Antibody Fv Edits at a Helical Surface of Ribosomal Protein bL12

The surface covered by the binder is largely helical, with lysines and acidic residues set among leucines, a methionine and a short connecting loop. It belongs to the large ribosomal subunit protein bL12 of Parabacteroides distasonis, and the binder is an antibody Fv of 226 residues. All structures and binding effects described here are computed rather than measured.

Target sequence: MADLKAFAEQLVNLTVKEVSELATILKEEYGIEPAAAAVAVAGPAAGGAAAAAEEKTSFDVVLKAAGANKLAIVKLVKELTGLGLKEAKDMVDSAPSAIKEGIAKADAEAMKKQLEEAGAEVELK

Starting design: VH: QVQLVQSGAEVKKPGASVKVSCKAFGYSPTSLFMHWVRQAPGQGLEWVGWINTLLGTTNYAQKFQGRVTMTRDTSISTAYMELSRLRSDDTAVYYCARELLNEESEWIWGQGTMVTVSS VL: DIQMTQSPSSVSASVGDRVTIACRASESVDDGLNWYQQRPGKAPQLLIYAASNLASGVPSRFSGSGSGTDFTLTINSLQPEDFATYYCQQEFDTRYTFGGGTKLEIK

A model of the two together, with the target as the first chain:
Amino acid sequence: MADLKAFAEQLVNLTVKEVSELATILKEEYGIEPAAAAVAVAGPAAGGAAAAAEEKTSFDVVLKAAGANKLAIVKLVKELTGLGLKEAKDMVDSAPSAIKEGIAKADAEAMKKQLEEAGAEVELK
Amino acid sequence: QVQLVQSGAEVKKPGASVKVSCKAFGYSPTSLFMHWVRQAPGQGLEWVGWINTLLGTTNYAQKFQGRVTMTRDTSISTAYMELSRLRSDDTAVYYCARELLNEESEWIWGQGTMVTVSS
Amino acid sequence: DIQMTQSPSSVSASVGDRVTIACRASESVDDGLNWYQQRPGKAPQLLIYAASNLASGVPSRFSGSGSGTDFTLTINSLQPEDFATYYCQQEFDTRYTFGGGTKLEIK
């Protein structure tokens, strides 16, 4: 039986570059590609034990502040929410406000990125 | 710096369908909506609908409900508008357009796609 | 859908004249109204946004006013390049609508 604890310690000490190279070797030399679950350990996780808690899968996109370009944020909120202009203006004026609730991590991150690129302050909860 | 390039002109018979494509080139922080607007020869602008290119959701003008379908393929930065059960009064130039994310409501327009419906 | 009614449908005027174009919404659109200029064979270009704000690069002879349901585009001291069709367009609702257009012909 291999010493799995020693092997795990070696794995967590790899740099991101080393992990990437190892994944390539596994794919090319052995035909092994991680399933969707292997993404959960792809990065170097310094606090692996602290991250043992269940990963959050549902997020709220909270607009904290519109920033300098409020009109652009109102338009983007209108588009992200599907609401009319008045409702979008009210939502931005009421910041901090949740503009979307209970959505998948990838979607929440994409919305946060869009809003931040337009100058808004955004938090995922 | 965004350019929208549409598919070429189409000639269709009444009752057929047409699918127009609109491919985005260049990087730009634009709005999420791709709008479709048509203009019959010598006539005014008519909004057909939008597709939210991030979410895939759509909203259509009432007169096109049930005849228009908008889709997108994010992997190739392309939006589509399909209009079914064509009739002669659907003859028009069909534009895709996208709003820039700025304080203004400035749109970047595609070059237009002429769709001619004739028997 | 919110109906946008423009008047007049066409107007003929001379260089130097003041021209006023009206747009009426079937229900309130607050200030969510834009004005566009379309030259023959060209895509529309923004003139006025949010009812009264002049778009970048647009000459100061253009102005917009109004809110709610009644809006006006004014062109002071008409120039030959102003020969075009003008559209109002509301973005207040989730479904957008254009006015029917006003064709401006220069005598």

Numbering is sequential along each chain and follows no antibody scheme. Binder residues carry the prefix VH or VL; residues without one belong to the target. Each trial edits the baseline, meaning the best design so far.

1. The VH F33D/L55F variant is predicted to bind better than the starting design. In CDR-H2, VH Leu55 only grazes the target, whereas VH Phe55 rests against Met111, a suitable nonpolar partner for a ring. In CDR-H1, VH Asp33 lies against Glu79 as the phenylalanine did, although this brings like charges together. The trial cannot apportion the gain, and both edits enter the baseline.

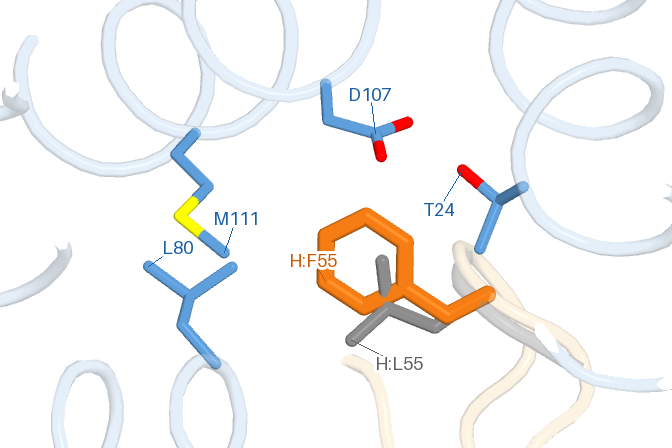
VH L55F is shown with Leu80, Asp107 and Met111, with the old side chain gray, the new one orange and target residues blue. Throughout, dashed lines are the polar contacts of just the one model drawn; the text follows the consensus of the predictions, so the two can differ.

2. The binder with VH S31G/L32R is expected to fall far short of the baseline. VH Leu32 sits against Leu76, Leu80 and Gln114, but the arginine finds no lasting partner. VH Gly31 exchanges the serine's hydrogen bond to Glu79 for a backbone bond to Gln114, and the Fv moves. Lost nonpolar packing is a plausible cause.

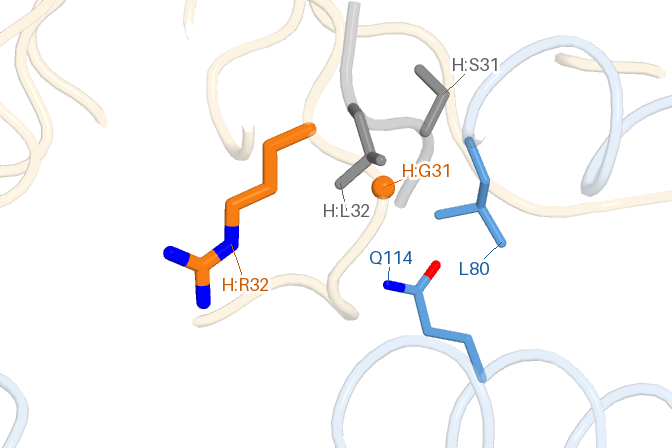
VH S31G/L32R is shown with Leu80 and Gln114.

3. Following VH D33F and VL E91D, modelled binding is weaker. VH Phe33 still meets Glu79, while VL Asp91 in CDR-L3 keeps the salt bridge to Lys75 and adds a backbone hydrogen bond to Lys78. The cost may lie elsewhere, since the Fv repositions and VH Leu32 parts from Leu76 and Gln114.

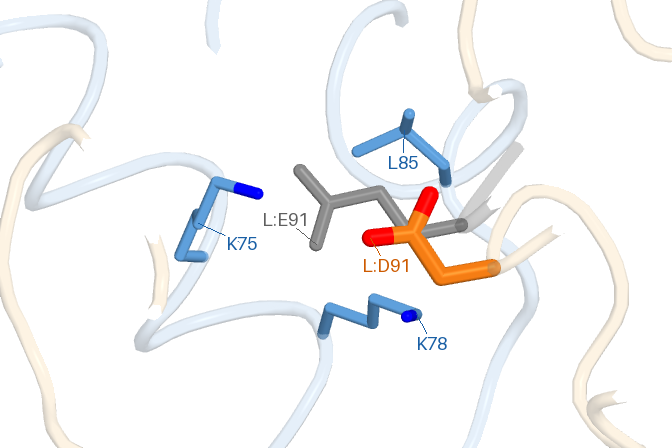
VL E91D is shown with Lys75, Lys78 and Leu85.

4. For VH F55L, the prediction is binding on par with the baseline. The leucine touches Ala110 where the ring touched Met111, and the pose adjusts, drawing VH Leu32 from Leu80 toward Lys75. The ring thus seems dispensable in this setting, which points tentatively to VH Asp33 as the source of the earlier gain. The baseline retains VH Phe55.

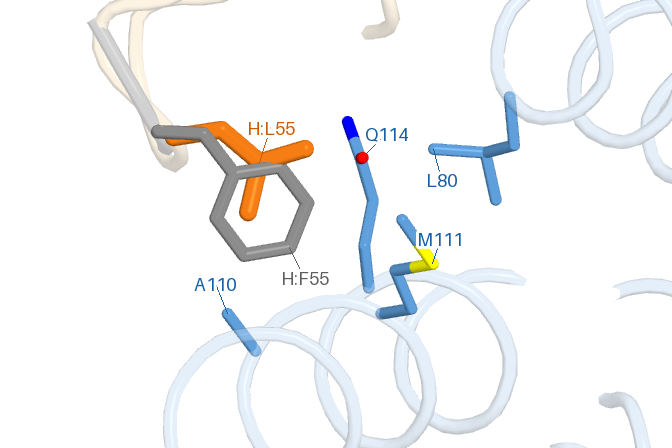
VH F55L is shown with Leu80, Ala110, Met111 and Gln114.

5. Carrying VH L32R alone, the Fv is predicted to bind far less readily. The arginine keeps the backbone hydrogen bond to Glu79 and lies against that residue, but gives up the leucine's packing with Leu76, Leu80 and Gln114 as the pose changes. A charged side chain that gains no salt bridge appears to be a poor exchange for those contacts.

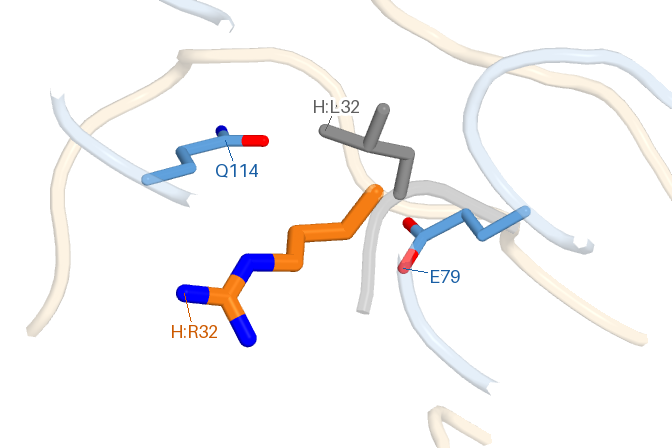
VH L32R is shown with Glu79 and Gln114.

6. The VL F92I variant's computed binding falls far below the baseline. Like the phenylalanine, this CDR-L3 isoleucine contacts Leu85 and Lys86 and forms a main-chain hydrogen bond with Leu85, so the local contacts do not explain the loss. The Fv does shift, pulling VH Leu32 off Leu76 and Leu80, which suggests that the flat ring helps set the overall orientation.

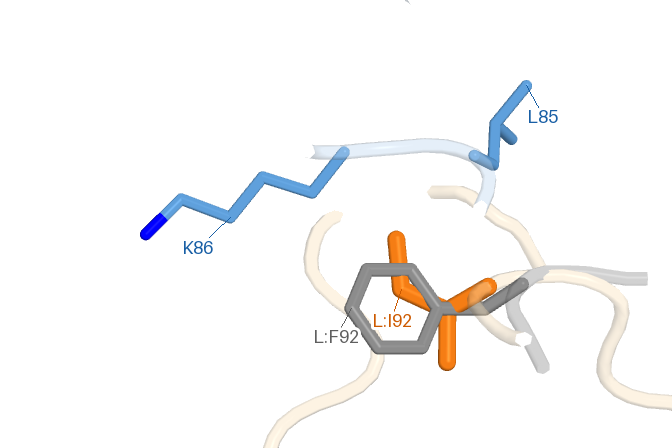
VL F92I is shown with Leu85 and Lys86.

7. The binder with VL F92L is predicted to underperform the baseline by a wide margin. It cannot be placed reliably on the target, leaving the fate of the Leu85 and Lys86 contacts unknown. Taken with the isoleucine result, this implies that hydrophobicity alone is insufficient here.

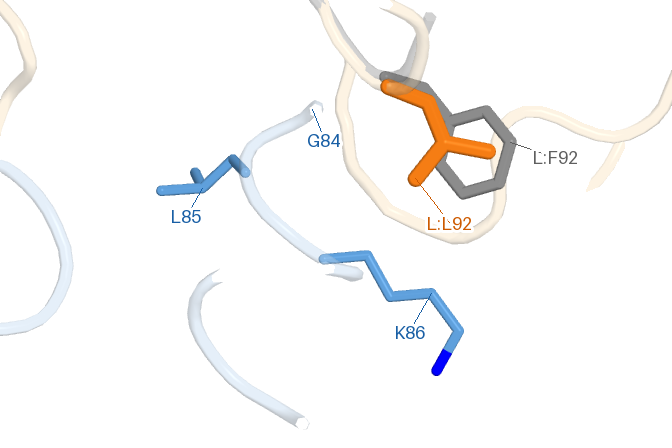
VL F92L is shown with Gly84, Leu85 and Lys86.

8. Following VH D33F/F55L/E104G and VL E91D, the Fv is expected to bind about as strongly as before. VH Phe33 and VH Leu55 maintain contact with Glu79 and Met111 respectively, and VH position 104 has no stable partner in either form. VL Asp91 bonds through its backbone to Lys78 in place of the glutamate's salt bridge to Lys75, and VL Asp31 loses Lys89. New contacts, including VH Leu54 against Met111, may compensate. None of these edits is retained.

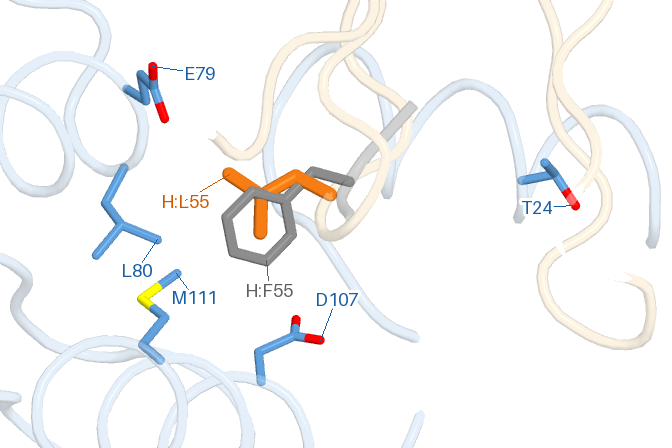
VH F55L is shown with Glu79, Leu80, Asp107 and Met111.

9. For VH S31G/L32R/W50N/N102Y, the prediction is tighter binding than the baseline. VH Arg32 now forms a salt bridge with Glu79 in place of the leucine's packing, while VH Gly31 gives up the serine's hydrogen bond. In CDR-H3, where the asparagine only skimmed Asn69 and Ala72, VH Tyr102 lies against Glu117 and Ala118 and bonds to the Glu117 backbone. VH position 50 makes no persistent contact before or after. Because VH S31G/L32R fared badly alone, VH W50N, VH N102Y or both probably let the arginine settle productively. All four edits join the baseline.

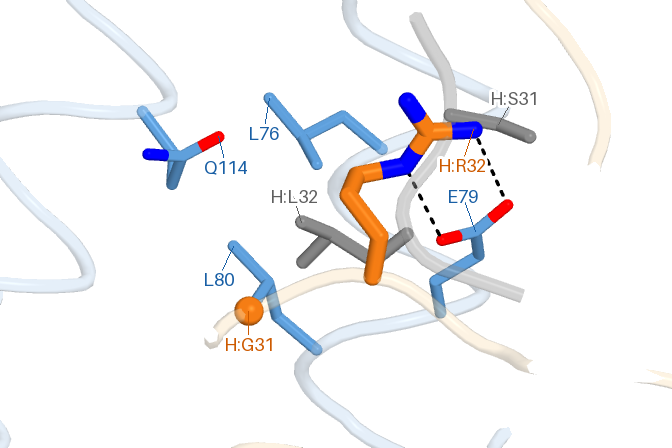
VH S31G/L32R is shown with Leu76, Glu79, Leu80 and Gln114.

10. With the reversions VH G31S/R32L/D33F/F55L, the Fv is modelled as binding far less readily. VH Leu32 meets Leu76 and Glu79 but cannot replace the salt bridge, VH Phe33 lacks the aspartate's backbone bond to Glu79, and VH Ser31 bonds to Gln114. VH Leu55 merely brushes the target, where the ring lay among Leu80, Lys100, Ile103, Asp107 and Met111. The pose also changes, and no single reversion can be blamed.

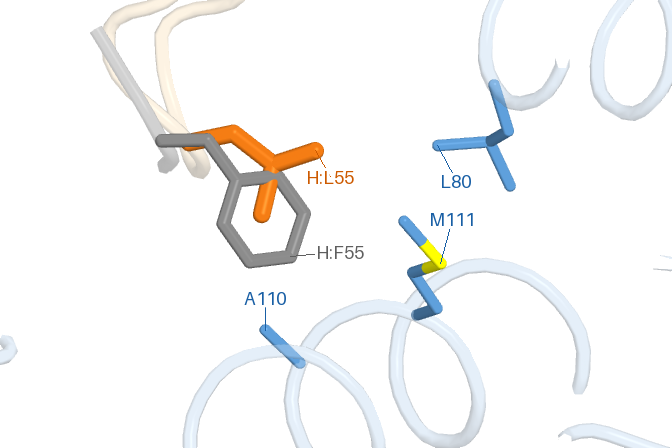
VH F55L is shown with Leu80, Ala110 and Met111.

11. Predicted binding of the variant with VH N50W and VL D31L/D93S/T94S is far poorer than the baseline. Beforehand, VL Asp31 pairs with Lys89, VL Asp93 makes a backbone hydrogen bond to Lys78, and VL Thr94 touches Leu83; afterwards, no dependable arrangement emerges. Removing acidic groups beside these lysines may be costly, although the restored bulk of VH Trp50 could also contribute.

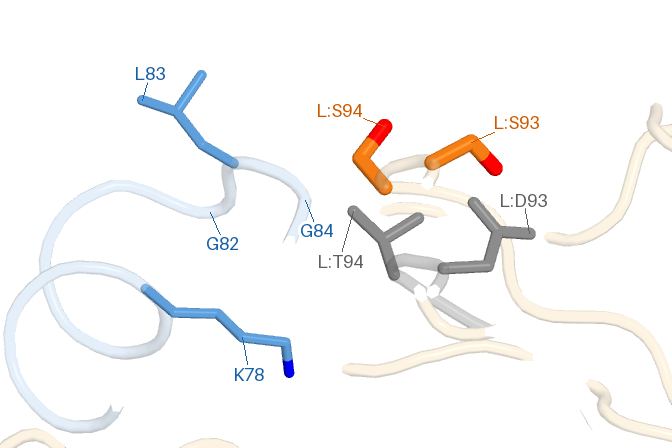
VL D93S/T94S is shown with Lys78, Gly82, Leu83 and Gly84.

12. The binder with VH G31S/Y102D is computed to trail the baseline badly. VH Asp102 loses the tyrosine's hold on Glu117 and Ala118 and scarcely reaches Ala72, while VH position 31 remains marginal. As the Fv moves, VH Tyr27 also loses its hydrogen bond to Glu117. A short acid plausibly suits the neighbourhood of that glutamate poorly, but its effect is not separated from the serine's.

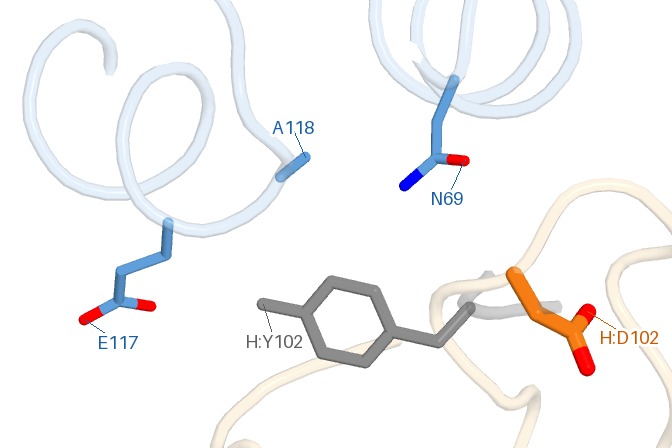
VH Y102D is shown with Asn69, Glu117 and Ala118.

13. Following VH D33H/L54K/E103M and VL G32E, predicted binding is much weaker. The edits replace VH Asp33 at Glu79 and put a charge where VH Leu54 rests on Asp107 and Ala110; VH Glu103 and VL Gly32 had only glancing contacts. The resulting complex is too uncertain to reveal which change matters.

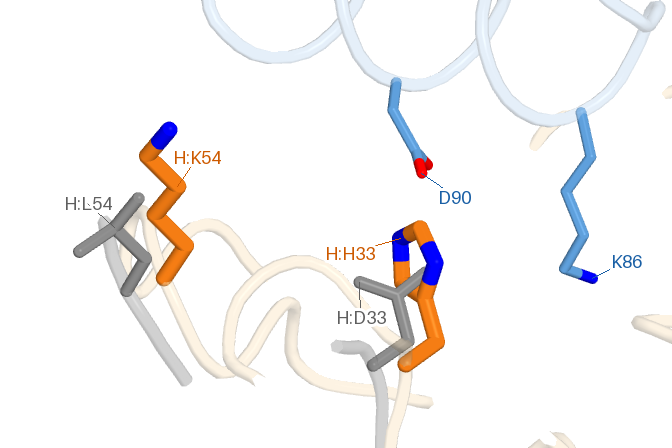
VH D33H/L54K is shown with Lys86 and Asp90.

14. For VH D33K with VL F92H, the prediction is a far looser complex. Lysine might seem a natural partner for Glu79, yet no trustworthy pose supports such a pairing. Histidine also puts a smaller, more polar ring at a position already sensitive to substitution, opposite Leu85 and Lys86, so either edit could be responsible.

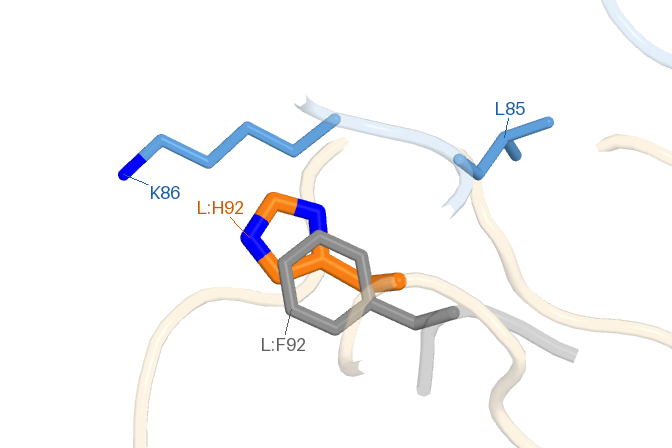
VL F92H is shown with Leu85 and Lys86.

15. Given VH E104G alone, the Fv is expected to bind more readily. Neither residue at this CDR-H3 position holds a lasting contact, so direct interactions do not explain the gain. Glycine may allow a more favorable loop conformation, or removing a negative charge may help. The edit is carried into the baseline.

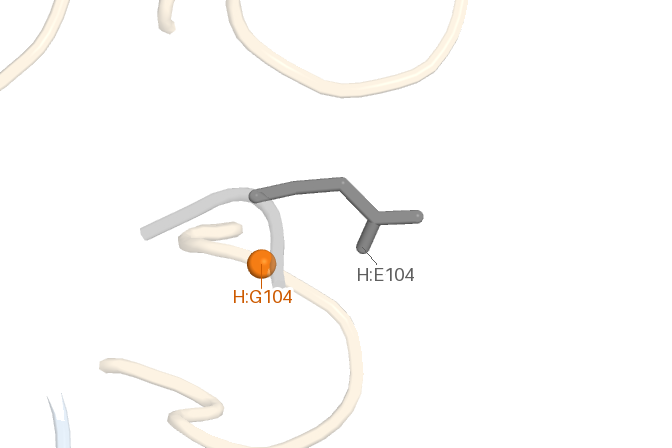
VH E104G is shown with no target residue near enough to draw.

16. The VH D33F/F55L variant's modelled binding drops far below the baseline. VH Phe33 contacts Leu76 and Glu79 without the aspartate's backbone hydrogen bond, and VH Leu55 keeps Asp107 and Met111 but exchanges Leu80 and Lys100 for Ala110. The Fv is displaced and VH Arg32 loses its salt bridge. The aspartate, the ring or both may therefore support the pose that the arginine needs.

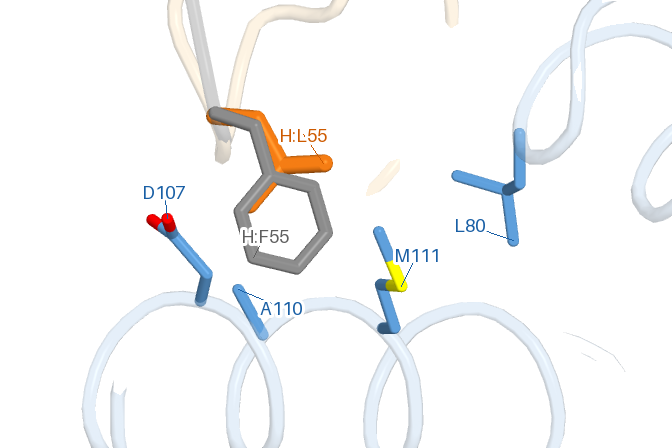
VH F55L is shown with Leu80, Asp107, Ala110 and Met111.

17. The binder with VH L101I and VL F92Y matches the baseline, approximately, in predicted binding. VL Tyr92 preserves the phenylalanine's contacts with Leu85 and Lys86, consistent with a preference for a six-membered aromatic ring. VH Ile101 adds Ala72 and Glu79 to the leucine's contacts with Lys75 and Leu76, but the VH Arg32 salt bridge disappears. Gains and losses may cancel, and the baseline stands.

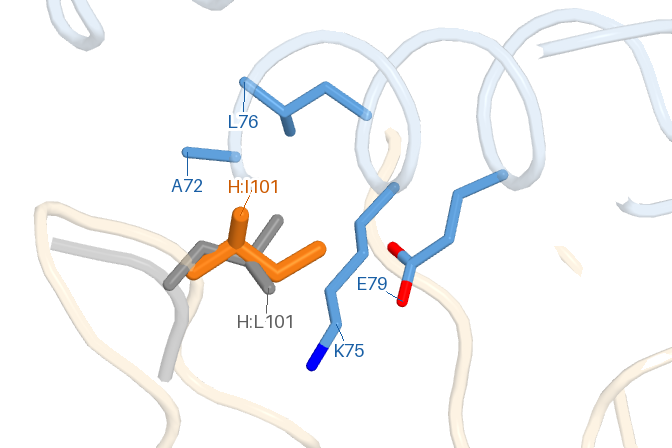
VH L101I is shown with Ala72, Lys75, Leu76 and Glu79.

18. Following VH T30I/D33E and VL D31L/F92L, the Fv is predicted to bind far more weakly. VH Thr30 had little contact to lose, but the other edits lengthen the acid beside Glu79, remove the charged partner of Lys89 and take the ring from Leu85 and Lys86. No reliable placement results. VL F92L was very damaging alone and may be sufficient explanation.

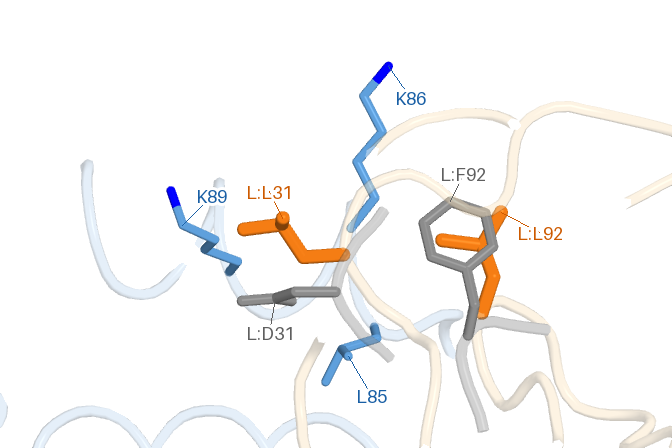
VL D31L/F92L is shown with Leu85, Lys86 and Lys89.

The best design overall is that of trial 15, which carries VH S31G/L32R/F33D/W50N/L55F/N102Y/E104G with an unchanged VL. It is predicted to bind far better than the starting design, and its interface is modelled with confidence.

Final design: VH: QVQLVQSGAEVKKPGASVKVSCKAFGYSPTGRDMHWVRQAPGQGLEWVGNINTLFGTTNYAQKFQGRVTMTRDTSISTAYMELSRLRSDDTAVYYCARELLYEGSEWIWGQGTMVTVSS VL: DIQMTQSPSSVSASVGDRVTIACRASESVDDGLNWYQQRPGKAPQLLIYAASNLASGVPSRFSGSGSGTDFTLTINSLQPEDFATYYCQQEFDTRYTFGGGTKLEIK

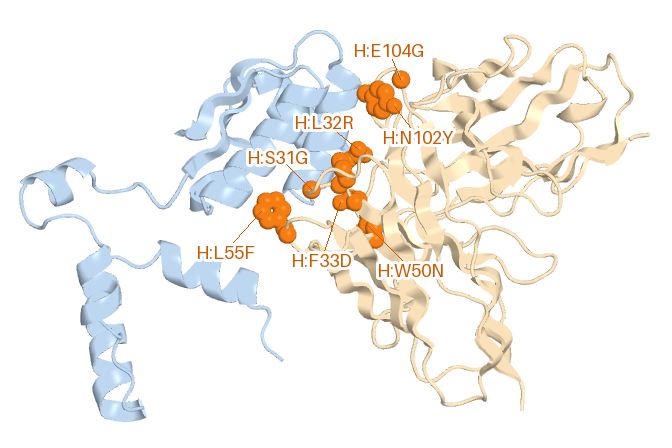
The final complex is shown with the target pale blue, the binder pale orange and side chains that differ from the start as orange spheres.

The predictions favor a binder that surrounds Glu79 and supplies polar partners to the nearby lysines. Glu79 takes a salt bridge from VH Arg32 and hydrogen bonds involving backbone atoms from VH Asp33 and VH Asn52. Lys75 pairs with VH Glu99 and VL Glu91, Lys89 with VL Asp31, and Lys78 bonds to the CDR-L3 backbone and VL Tyr96. Several of these contacts are never tested by an edit.

Around this polar centre, the predictions favor phenylalanine, or perhaps tyrosine, at VL position 92 against Leu85 and Lys86, and accept leucine or isoleucine at VH position 101 against Lys75 and Leu76. VH Phe55 covers the patch around Leu80 and Met111, although its separate benefit is unproven. Glycine is preferred to glutamate at VH position 104. VH Arg32 is favored only in company with VH Asn50 and VH Tyr102, even though neither is among the final model's steady contacts.

The changes to avoid, on these predictions, are leucine or isoleucine at VL position 92 and arginine at VH position 32 without its supporting edits. Replacing VH Asp33 or VL Asp31 also warrants caution, although that evidence comes only from combined edits. In particular, the like charges of VH Asp33 and Glu79 are not sufficient reason for a change, since no variant replacing that aspartate is predicted to improve binding.